# Designing a nanobody against a PilZ domain protein

The target is a PilZ domain-containing protein from Nitrospirota, and the sequence used may be just one domain of it. The site is mainly a helical surface, with adjoining loop and strand residues.

Target sequence: MMEQPKPYKREHYRLPLPISYPVMFAGSTAIGEGTLTNLSVLGCTIECETIPPHTPNLLLRLILPDQKESLPIEEAEVRWVDERRIGVQFNKVERAANLRLHGFVWDRMVERLQTIKQQR

Starting nanobody (VHH): QVQLQESGGGLVQAGGSLRLSCAASGTTFSSLDMGWYRQAPGKERELVAGIYGEDLTRYADSVKSRFTISRDNAKNTVYLQMNSLKPEDTAVYYCAAFDMTSDYSDYWGQGTQVTVSS

The two are predicted to dock like this:
Amino acid sequence: MMEQPKPYKREHYRLPLPISYPVMFAGSTAIGEGTLTNLSVLGCTIECETIPPHTPNLLLRLILPDQKESLPIEEAEVRWVDERRIGVQFNKVERAANLRLHGFVWDRMVERLQTIKQQR
Amino acid sequence: QVQLQESGGGLVQAGGSLRLSCAASGTTFSSLDMGWYRQAPGKERELVAGIYGEDLTRYADSVKSRFTISRDNAKNTVYLQMNSLKPEDTAVYYCAAFDMTSDYSDYWGQGTQVTVSS
């Protein structure tokens, strides 16, 4: 029996969000809403009651607290579905929105690391 | 694993200029988001400038129009050009990098002192 422990840090990494944020999505045949449970610059996990179609052309609008305006993702794609949770990949993000997305994720990562160091 | 080394700090008179460099060793430099932080005595570390991808840049309000961040992927180096320096810019400046494409990892340099005399 082998048992080399698997490296834990090899799981797909998404920044956990301490507070869920609203997200709206629209595809060619459906619209809906959900909440973000994690976020990266490449994608997110959404908990939703209505599962969007598996299509490469979802529009997303993330409702984040850093600015009043929603953050638009111009093209997104559902990569997996698990019950009421979906994994979404961002395929196209306009330049200004992308700058905002990177900054938001960066700031939350720095805040998380500072909290961990203070708690030890 | 990425190691970051800052250079270019020093003593300069108010109104002067400095150029900080941060050389990265290791792999995957082009996939890193990079930035500069600073920490003055008795103050918390604050973001000065960030560069995401090739040319998406962000600056603290206190340094806008005076500082410019840039990167040279062929040299694995990020730069901070600091013009019109003020005594309030005196701090230890740290280079930082985040690999956000596959694994969450953050890397920090040891810091370089910048002192702006009046």
């Amino acid at each position: 029996m082998m048992e080399q422990p698997k490296p834990y840090k090899r799981e797909h990494y998404r920044l956990p969000l301490p507070i869920s944020y609203p997200v709206m999505f629209a595809g060619s045949t459906a619209i809906g809403e959900g909440t973000l449970t994690n976020l990266s610059v490449l994608g997110c996990t959404i908990e939703c009651e209505t599962i969007p179609p598996h299509t490469p052309n979802l529009l997303l609008r993330l409702i984040l607290p850093d600015q009043k305006e929603s953050l638009p993702i111009e093209e997104a794609e559902v990569r997996w579905v698990d019950e009421r949770r979906i994994g979404v990949q961002f395929n196209k993000v306009e330049r200004a929105a992308n700058l905002r997305l990177h900054g938001f994720v960066w700031d939350r990562m720095v805040e998380r690391l500072q909290t961990i160091k203070q708690q030890r | 694993q990425v190691q970051l080394q800052e250079s270019g700090g020093g003593l300069v008179q108010a109104g002067g200029s400095l150029r900080l460099s941060c050389a990265a060793s290791g792999t995957t430099f082009s996939s890193l988001d990079m930035g500069w932080y600073r920490q003055a005595p008795g103050k918390e570390r604050e973001l000065v400038a960030g560069i995401y991808g090739e040319d998406l840049t962000r600056y603290a309000d206190s340094v806008k129009s005076r500082f410019t961040i840039s990167r040279d992927n062929a040299k694995n180096t990020v730069y901070l050009q600091m013009n019109s320096l003020k005594p309030e810019d005196t701090a230890v400046y740290y280079c930082a990098a985040f690999d956000m494409t596959s694994d969450y990892s953050d890397y920090w340099g040891q810091g370089t002192q910048v002192t702006v005399s009046s």

The structures and binding effects described here are all model predictions, so none should be taken as an experimental result. Numbering runs sequentially along each chain and follows no antibody scheme.

At the start, the nanobody's CDR2 lies along the target helix from Arg95 to Asp107, while CDR3 reaches the later turns and nearby loops. Asp33 in CDR1 and framework Tyr37 hydrogen-bond to target His102 and Trp106, respectively. Every edit is made in the nanobody, and each mutant is compared with the baseline, the best design so far.

## The CDR3 edge

Changing tyrosine 104 to phenylalanine is predicted to diminish binding sharply. This CDR3 tyrosine rests against target Tyr13 and Met109, and the mutant cannot be placed on the target with confidence. Only a hydroxyl is removed, and it has no identified hydrogen bond to the target, so the contacts leave the loss unexplained.

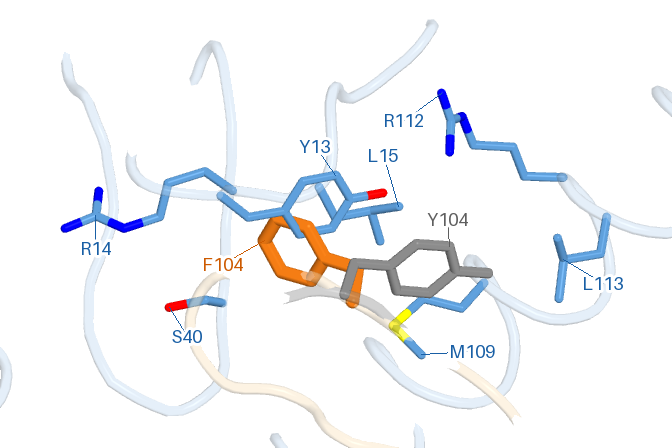
Tyrosine 104 to phenylalanine, overlaid on the baseline pose near target Tyr13 and Met109, with the old side chain gray, the new one orange and target residues blue. Throughout, dashed lines are the polar contacts of just the one model drawn; the text follows the consensus of the predictions, so the two can differ.

Threonine 101 to glycine and aspartate 106 to leucine, both in CDR3, are together predicted to boost binding. Position 101 has no lasting target contact either way. Asp106 touches target Leu113, whereas leucine reaches both Val110 and Leu113, a plausible benefit of matching a nonpolar side chain to a nonpolar patch. Nanobody Tyr104 also gains target Pro16, while Phe98 loses target Val110. Both edits enter the baseline.

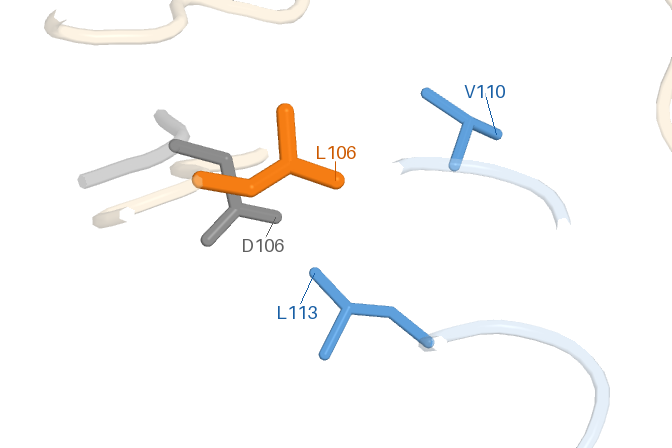
Aspartate 106 to leucine, with target Val110 and Leu113.

## Both sides of target Trp106

Tyrosine 52 to glutamate, in CDR2, is predicted to diminish binding. The tyrosine covers target Leu99, His102, Gly103 and Trp106. Glutamate retains the histidine and tryptophan contacts, hydrogen-bonds to His102 and forms a salt bridge with target Arg10. However, the pose shifts, breaking the hydrogen bonds from nanobody Asp33 to target His102 and from Asp55 to target Arg95. The new polar contacts apparently cannot make up for these and the ring's broad coverage.

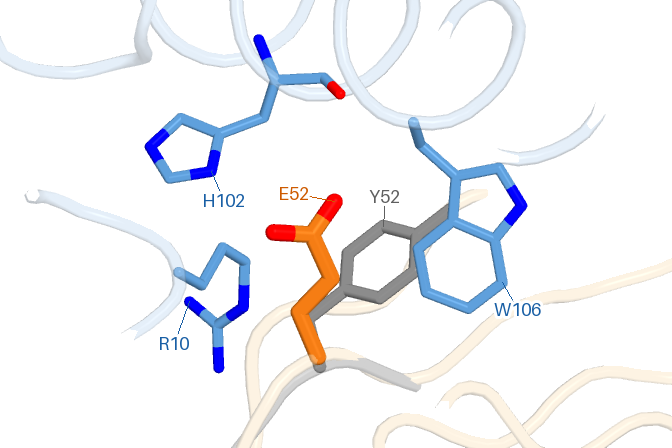
Tyrosine 52 to glutamate, with the old binder overlaid on the new pose beside target Arg10, His102 and Trp106.

Pairing arginine 58 to isoleucine with leucine 106 to arginine gives a mutant predicted to diminish binding severely. No reliable pose emerges. The CDR2 edit removes a salt bridge to target Asp107, and the CDR3 edit brings a charge to target Val110 and Leu113. Either could be responsible.

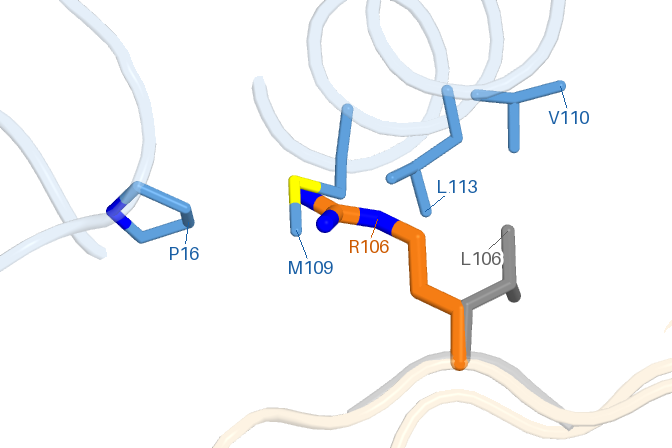
Leucine 106 to arginine, overlaid on the baseline pose near target Val110 and Leu113.

Glycine 35 to serine plus phenylalanine 98 to tryptophan is predicted to diminish binding greatly. Gly35 in CDR1 only grazes target Trp106, while Phe98 in CDR3 presses against it and target Met109. Both replacements add bulk near the same ring, so crowding may be why the model finds no convincing complex.

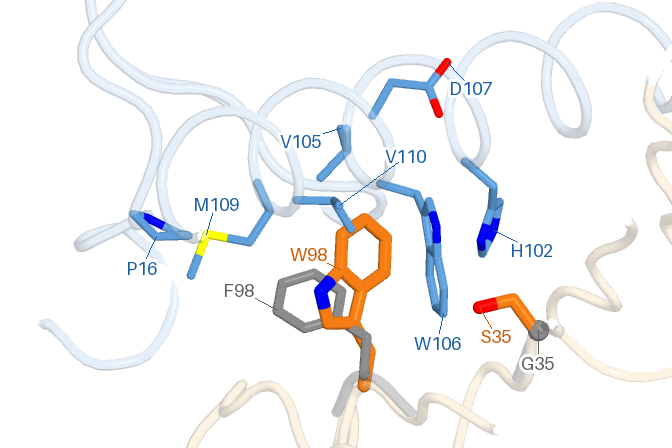
Glycine 35 to serine and phenylalanine 98 to tryptophan, overlaid on the baseline pose near target Trp106 and Met109.

With arginine 58 to lysine and tyrosine 104 to threonine, the mutant is predicted to diminish binding steeply. Its placement is uncertain. Lysine keeps the positive charge but may meet target Asp107 less well, and threonine lacks the ring that lies against target Pro16 and Met109. Since phenylalanine also fares poorly at 104, that edit alone could be enough.

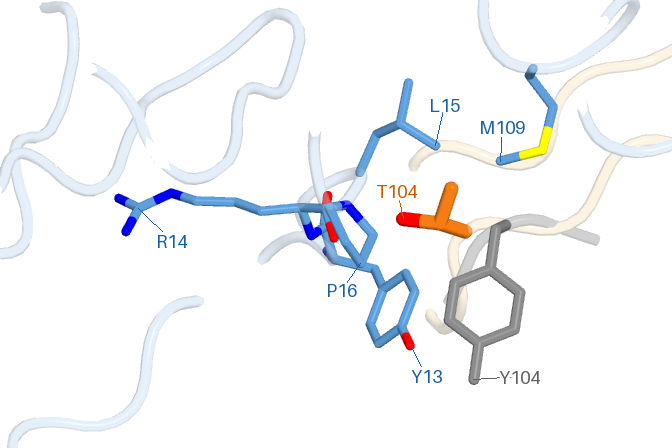
Tyrosine 104 to threonine, with target Pro16 and Met109.

Combining tyrosine 52 to glutamate with leucine 56 to tyrosine is predicted to diminish binding by a wide margin. Leu56 in CDR2 normally nestles against target Arg95, Asn98 and Leu99. Glutamate 52 alone still yields a pose and this pair does not, which suggests that the larger ring at 56 compounds the problem.

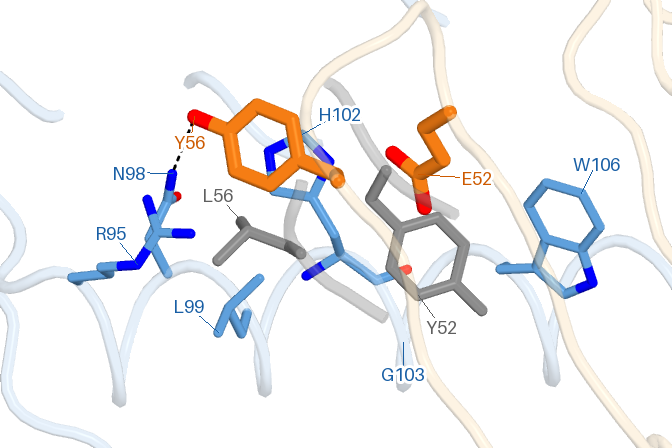
Tyrosine 52 to glutamate and leucine 56 to tyrosine, along the target helix from Arg95 to Trp106.

The mutant carrying methionine 34 to phenylalanine and phenylalanine 98 to leucine is predicted to boost binding. Position 34 in CDR1 remains at the fringe of target Trp106, and leucine 98 keeps the contacts with target Trp106 and Met109. A smaller nonpolar side chain may fit there more comfortably, but the unchanged contacts do not single out either edit. Both are carried forward.

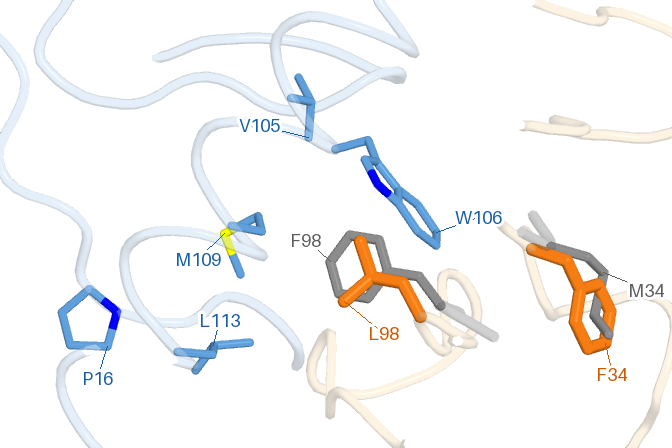
Methionine 34 to phenylalanine and phenylalanine 98 to leucine, with target Trp106 and Met109.

## CDR2 along the target helix

Tyrosine 52 to leucine, made alongside arginine 58 to tryptophan, is predicted to diminish binding substantially. The model settles on no trustworthy pose. Leucine offers less surface to the stretch around target His102, and tryptophan cannot form the salt bridge with target Asp107, so staying nonpolar at 52 does not rescue this pair.

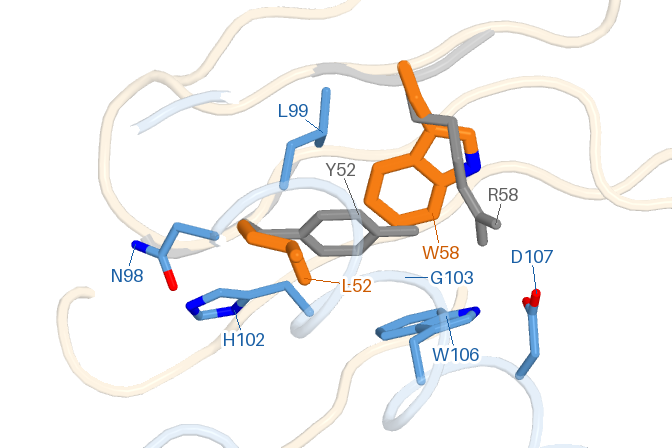
Tyrosine 52 to leucine and arginine 58 to tryptophan, overlaid on the baseline pose near target His102, Trp106 and Asp107.

On its own, leucine 56 to arginine is predicted to diminish binding strongly. In place of leucine's fit against target Arg95, Asn98 and Leu99, a positive charge now sits close to Arg95. Repulsion is the likely cause, and the hydrogen bonds from nanobody Asp55 to target Arg95 and from Asp33 to target His102 disappear as well.

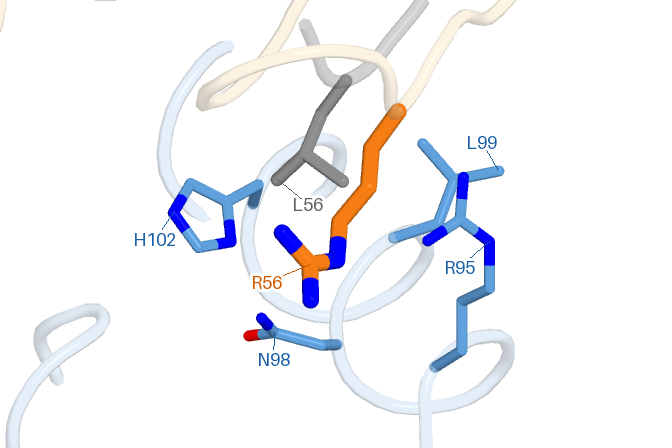
Leucine 56 to arginine, with target Arg95, Asn98 and Leu99.

Tyrosine 52 to arginine is predicted to diminish binding drastically, leaving no dependable pose. A flexible, charged side chain is probably a poor substitute for a flat ring spanning target Leu99, His102, Gly103 and Trp106.

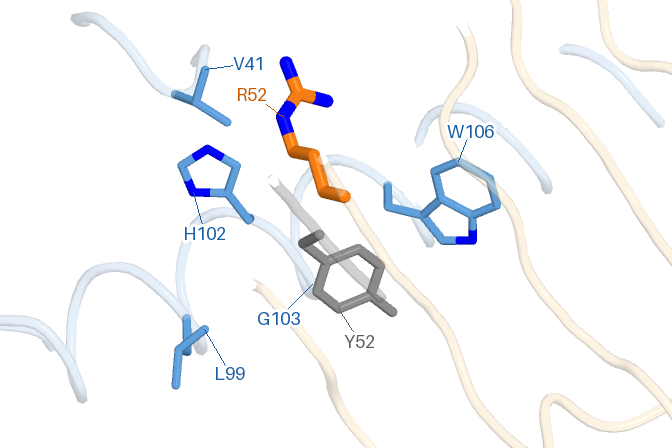
Tyrosine 52 to arginine, with target Leu99, His102, Gly103 and Trp106.

Taken together, tyrosine 52 to lysine and serine 102 to leucine are predicted to diminish binding heavily. The complex is again poorly defined. Nanobody Ser102 in CDR3 has no persistent target contact to lose, so suspicion falls on lysine, which resembles the preceding arginine. An effect on loop shape remains possible.

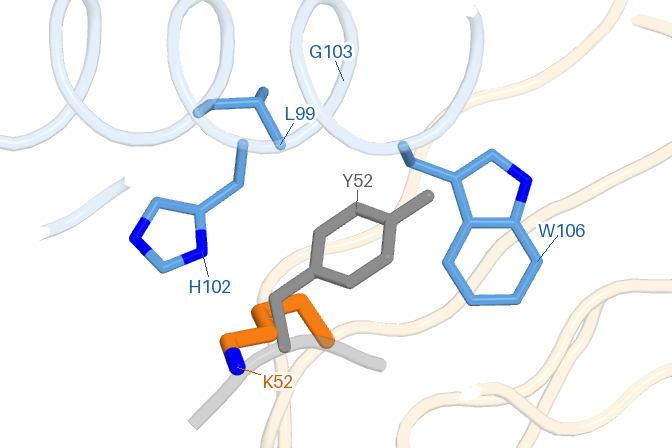
Tyrosine 52 to lysine, with target Leu99, His102, Gly103 and Trp106.

## CDR1 and the neighbouring loops

Glycine 35 to methionine with serine 102 to valine is predicted to diminish binding considerably. The model cannot position this mutant reliably. Methionine may fill space that target Trp106 needs, although branched valine could also disturb CDR3 without touching the target.

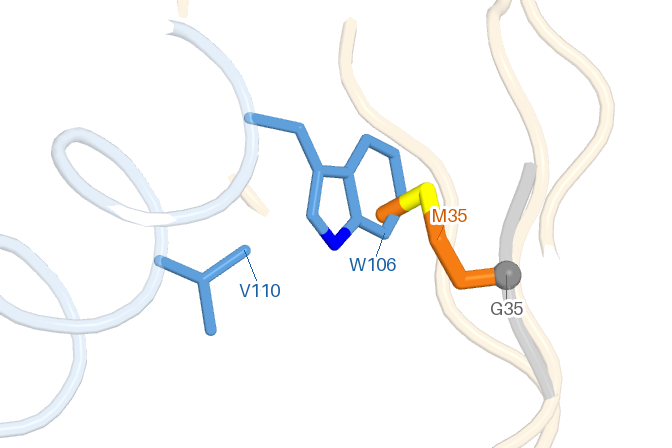
Glycine 35 to methionine, overlaid on the baseline pose near target Trp106 and Val110.

Aspartate 33 to serine and leucine 106 to aspartate are jointly predicted to diminish binding. Serine still touches target Trp106 but lacks the hydrogen bond to target His102. The restored aspartate keeps target Leu113, gives up Val110 and forms a salt bridge with target Lys117. That bridge, along with new contacts from nanobody Met100 and Trp108, seems insufficient to offset the losses.

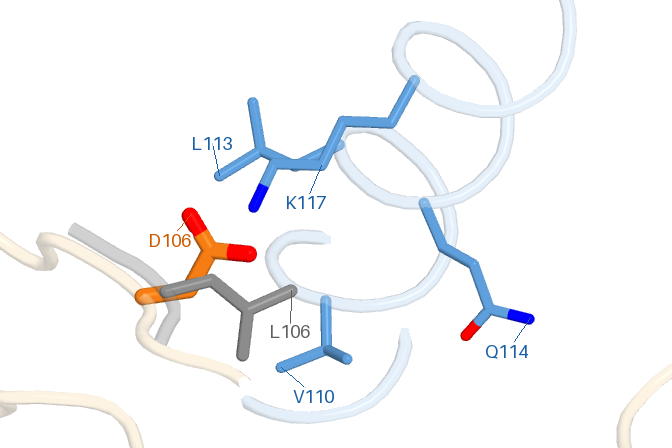
Leucine 106 to aspartate, with target Val110, Leu113 and Lys117.

Phenylalanine 34 to serine is predicted to boost binding. Both side chains make only marginal contact with target Trp106, so the interface offers no direct explanation. This position usually faces into a nanobody's core, and the effect may come from how the neighbouring residues are presented. Serine joins the baseline.

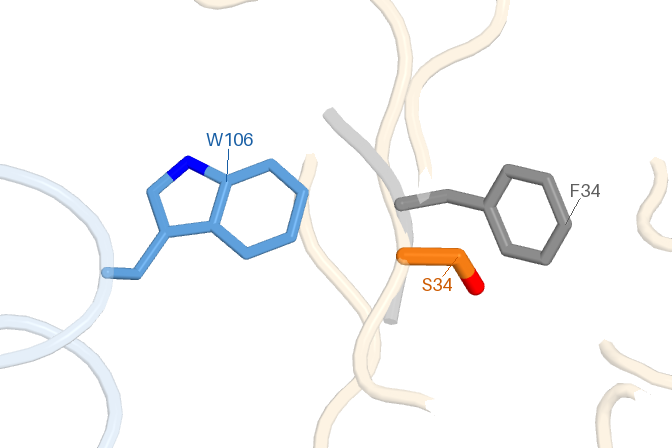
Phenylalanine 34 to serine, with target Trp106.

Glycine 35 to isoleucine, coupled with aspartate 55 to glutamine, is predicted to diminish binding markedly. No credible pose results. Isoleucine adds bulk beside target Trp106, while neutral glutamine in CDR2 cannot keep the salt bridge to target Arg95. Their effects cannot be separated.

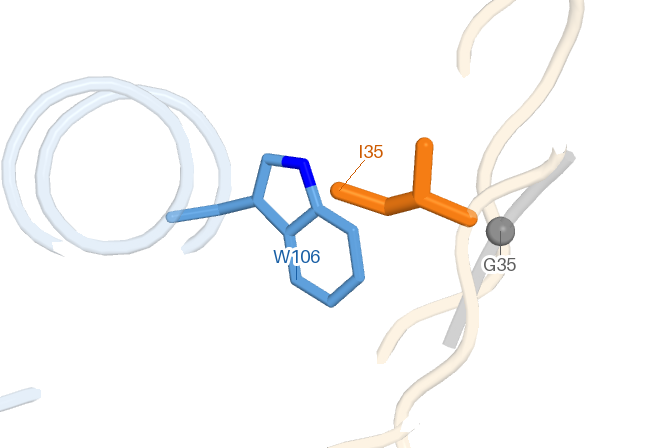
Glycine 35 to isoleucine, overlaid on the baseline pose beside target Trp106.

## The assembled interface

The best design overall carries methionine 34 to serine, phenylalanine 98 to leucine, threonine 101 to glycine and aspartate 106 to leucine. Together these are predicted to boost binding greatly over the start, and the interface is modelled with confidence.

Final nanobody: QVQLQESGGGLVQAGGSLRLSCAASGTTFSSLDSGWYRQAPGKERELVAGIYGEDLTRYADSVKSRFTISRDNAKNTVYLQMNSLKPEDTAVYYCAALDMGSDYSLYWGQGTQVTVSS

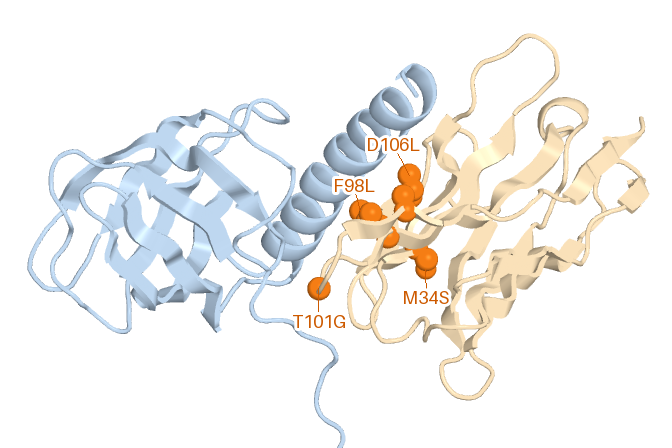
The final complex, with the target pale blue, the nanobody pale orange and side chains that differ from the start as orange spheres.

The predictions favor enclosing target Trp106 with nanobody Asp33, Tyr37, Tyr52, Ala96 and Leu98. They support keeping tyrosine at both 52 and 104, the latter lying against target Leu15, Pro16 and Met109. Leucine suits position 56 beside target Leu99, and appears to suit 106 against target Val110 and Leu113. Serine is preferred at 34, for reasons the contacts do not reveal.

Around this core, the favored designs pair nanobody Asp33 with target His102, Asp55 with target Arg95, and Arg58 with target Asp107. They also retain Gly35, although these four positions are only ever edited in combination. The predictions argue against charge at 52, positive charge at 56, and probably extra bulk at 35 or 98. They also caution against trading nonpolar coverage and established hydrogen bonds for a new salt bridge.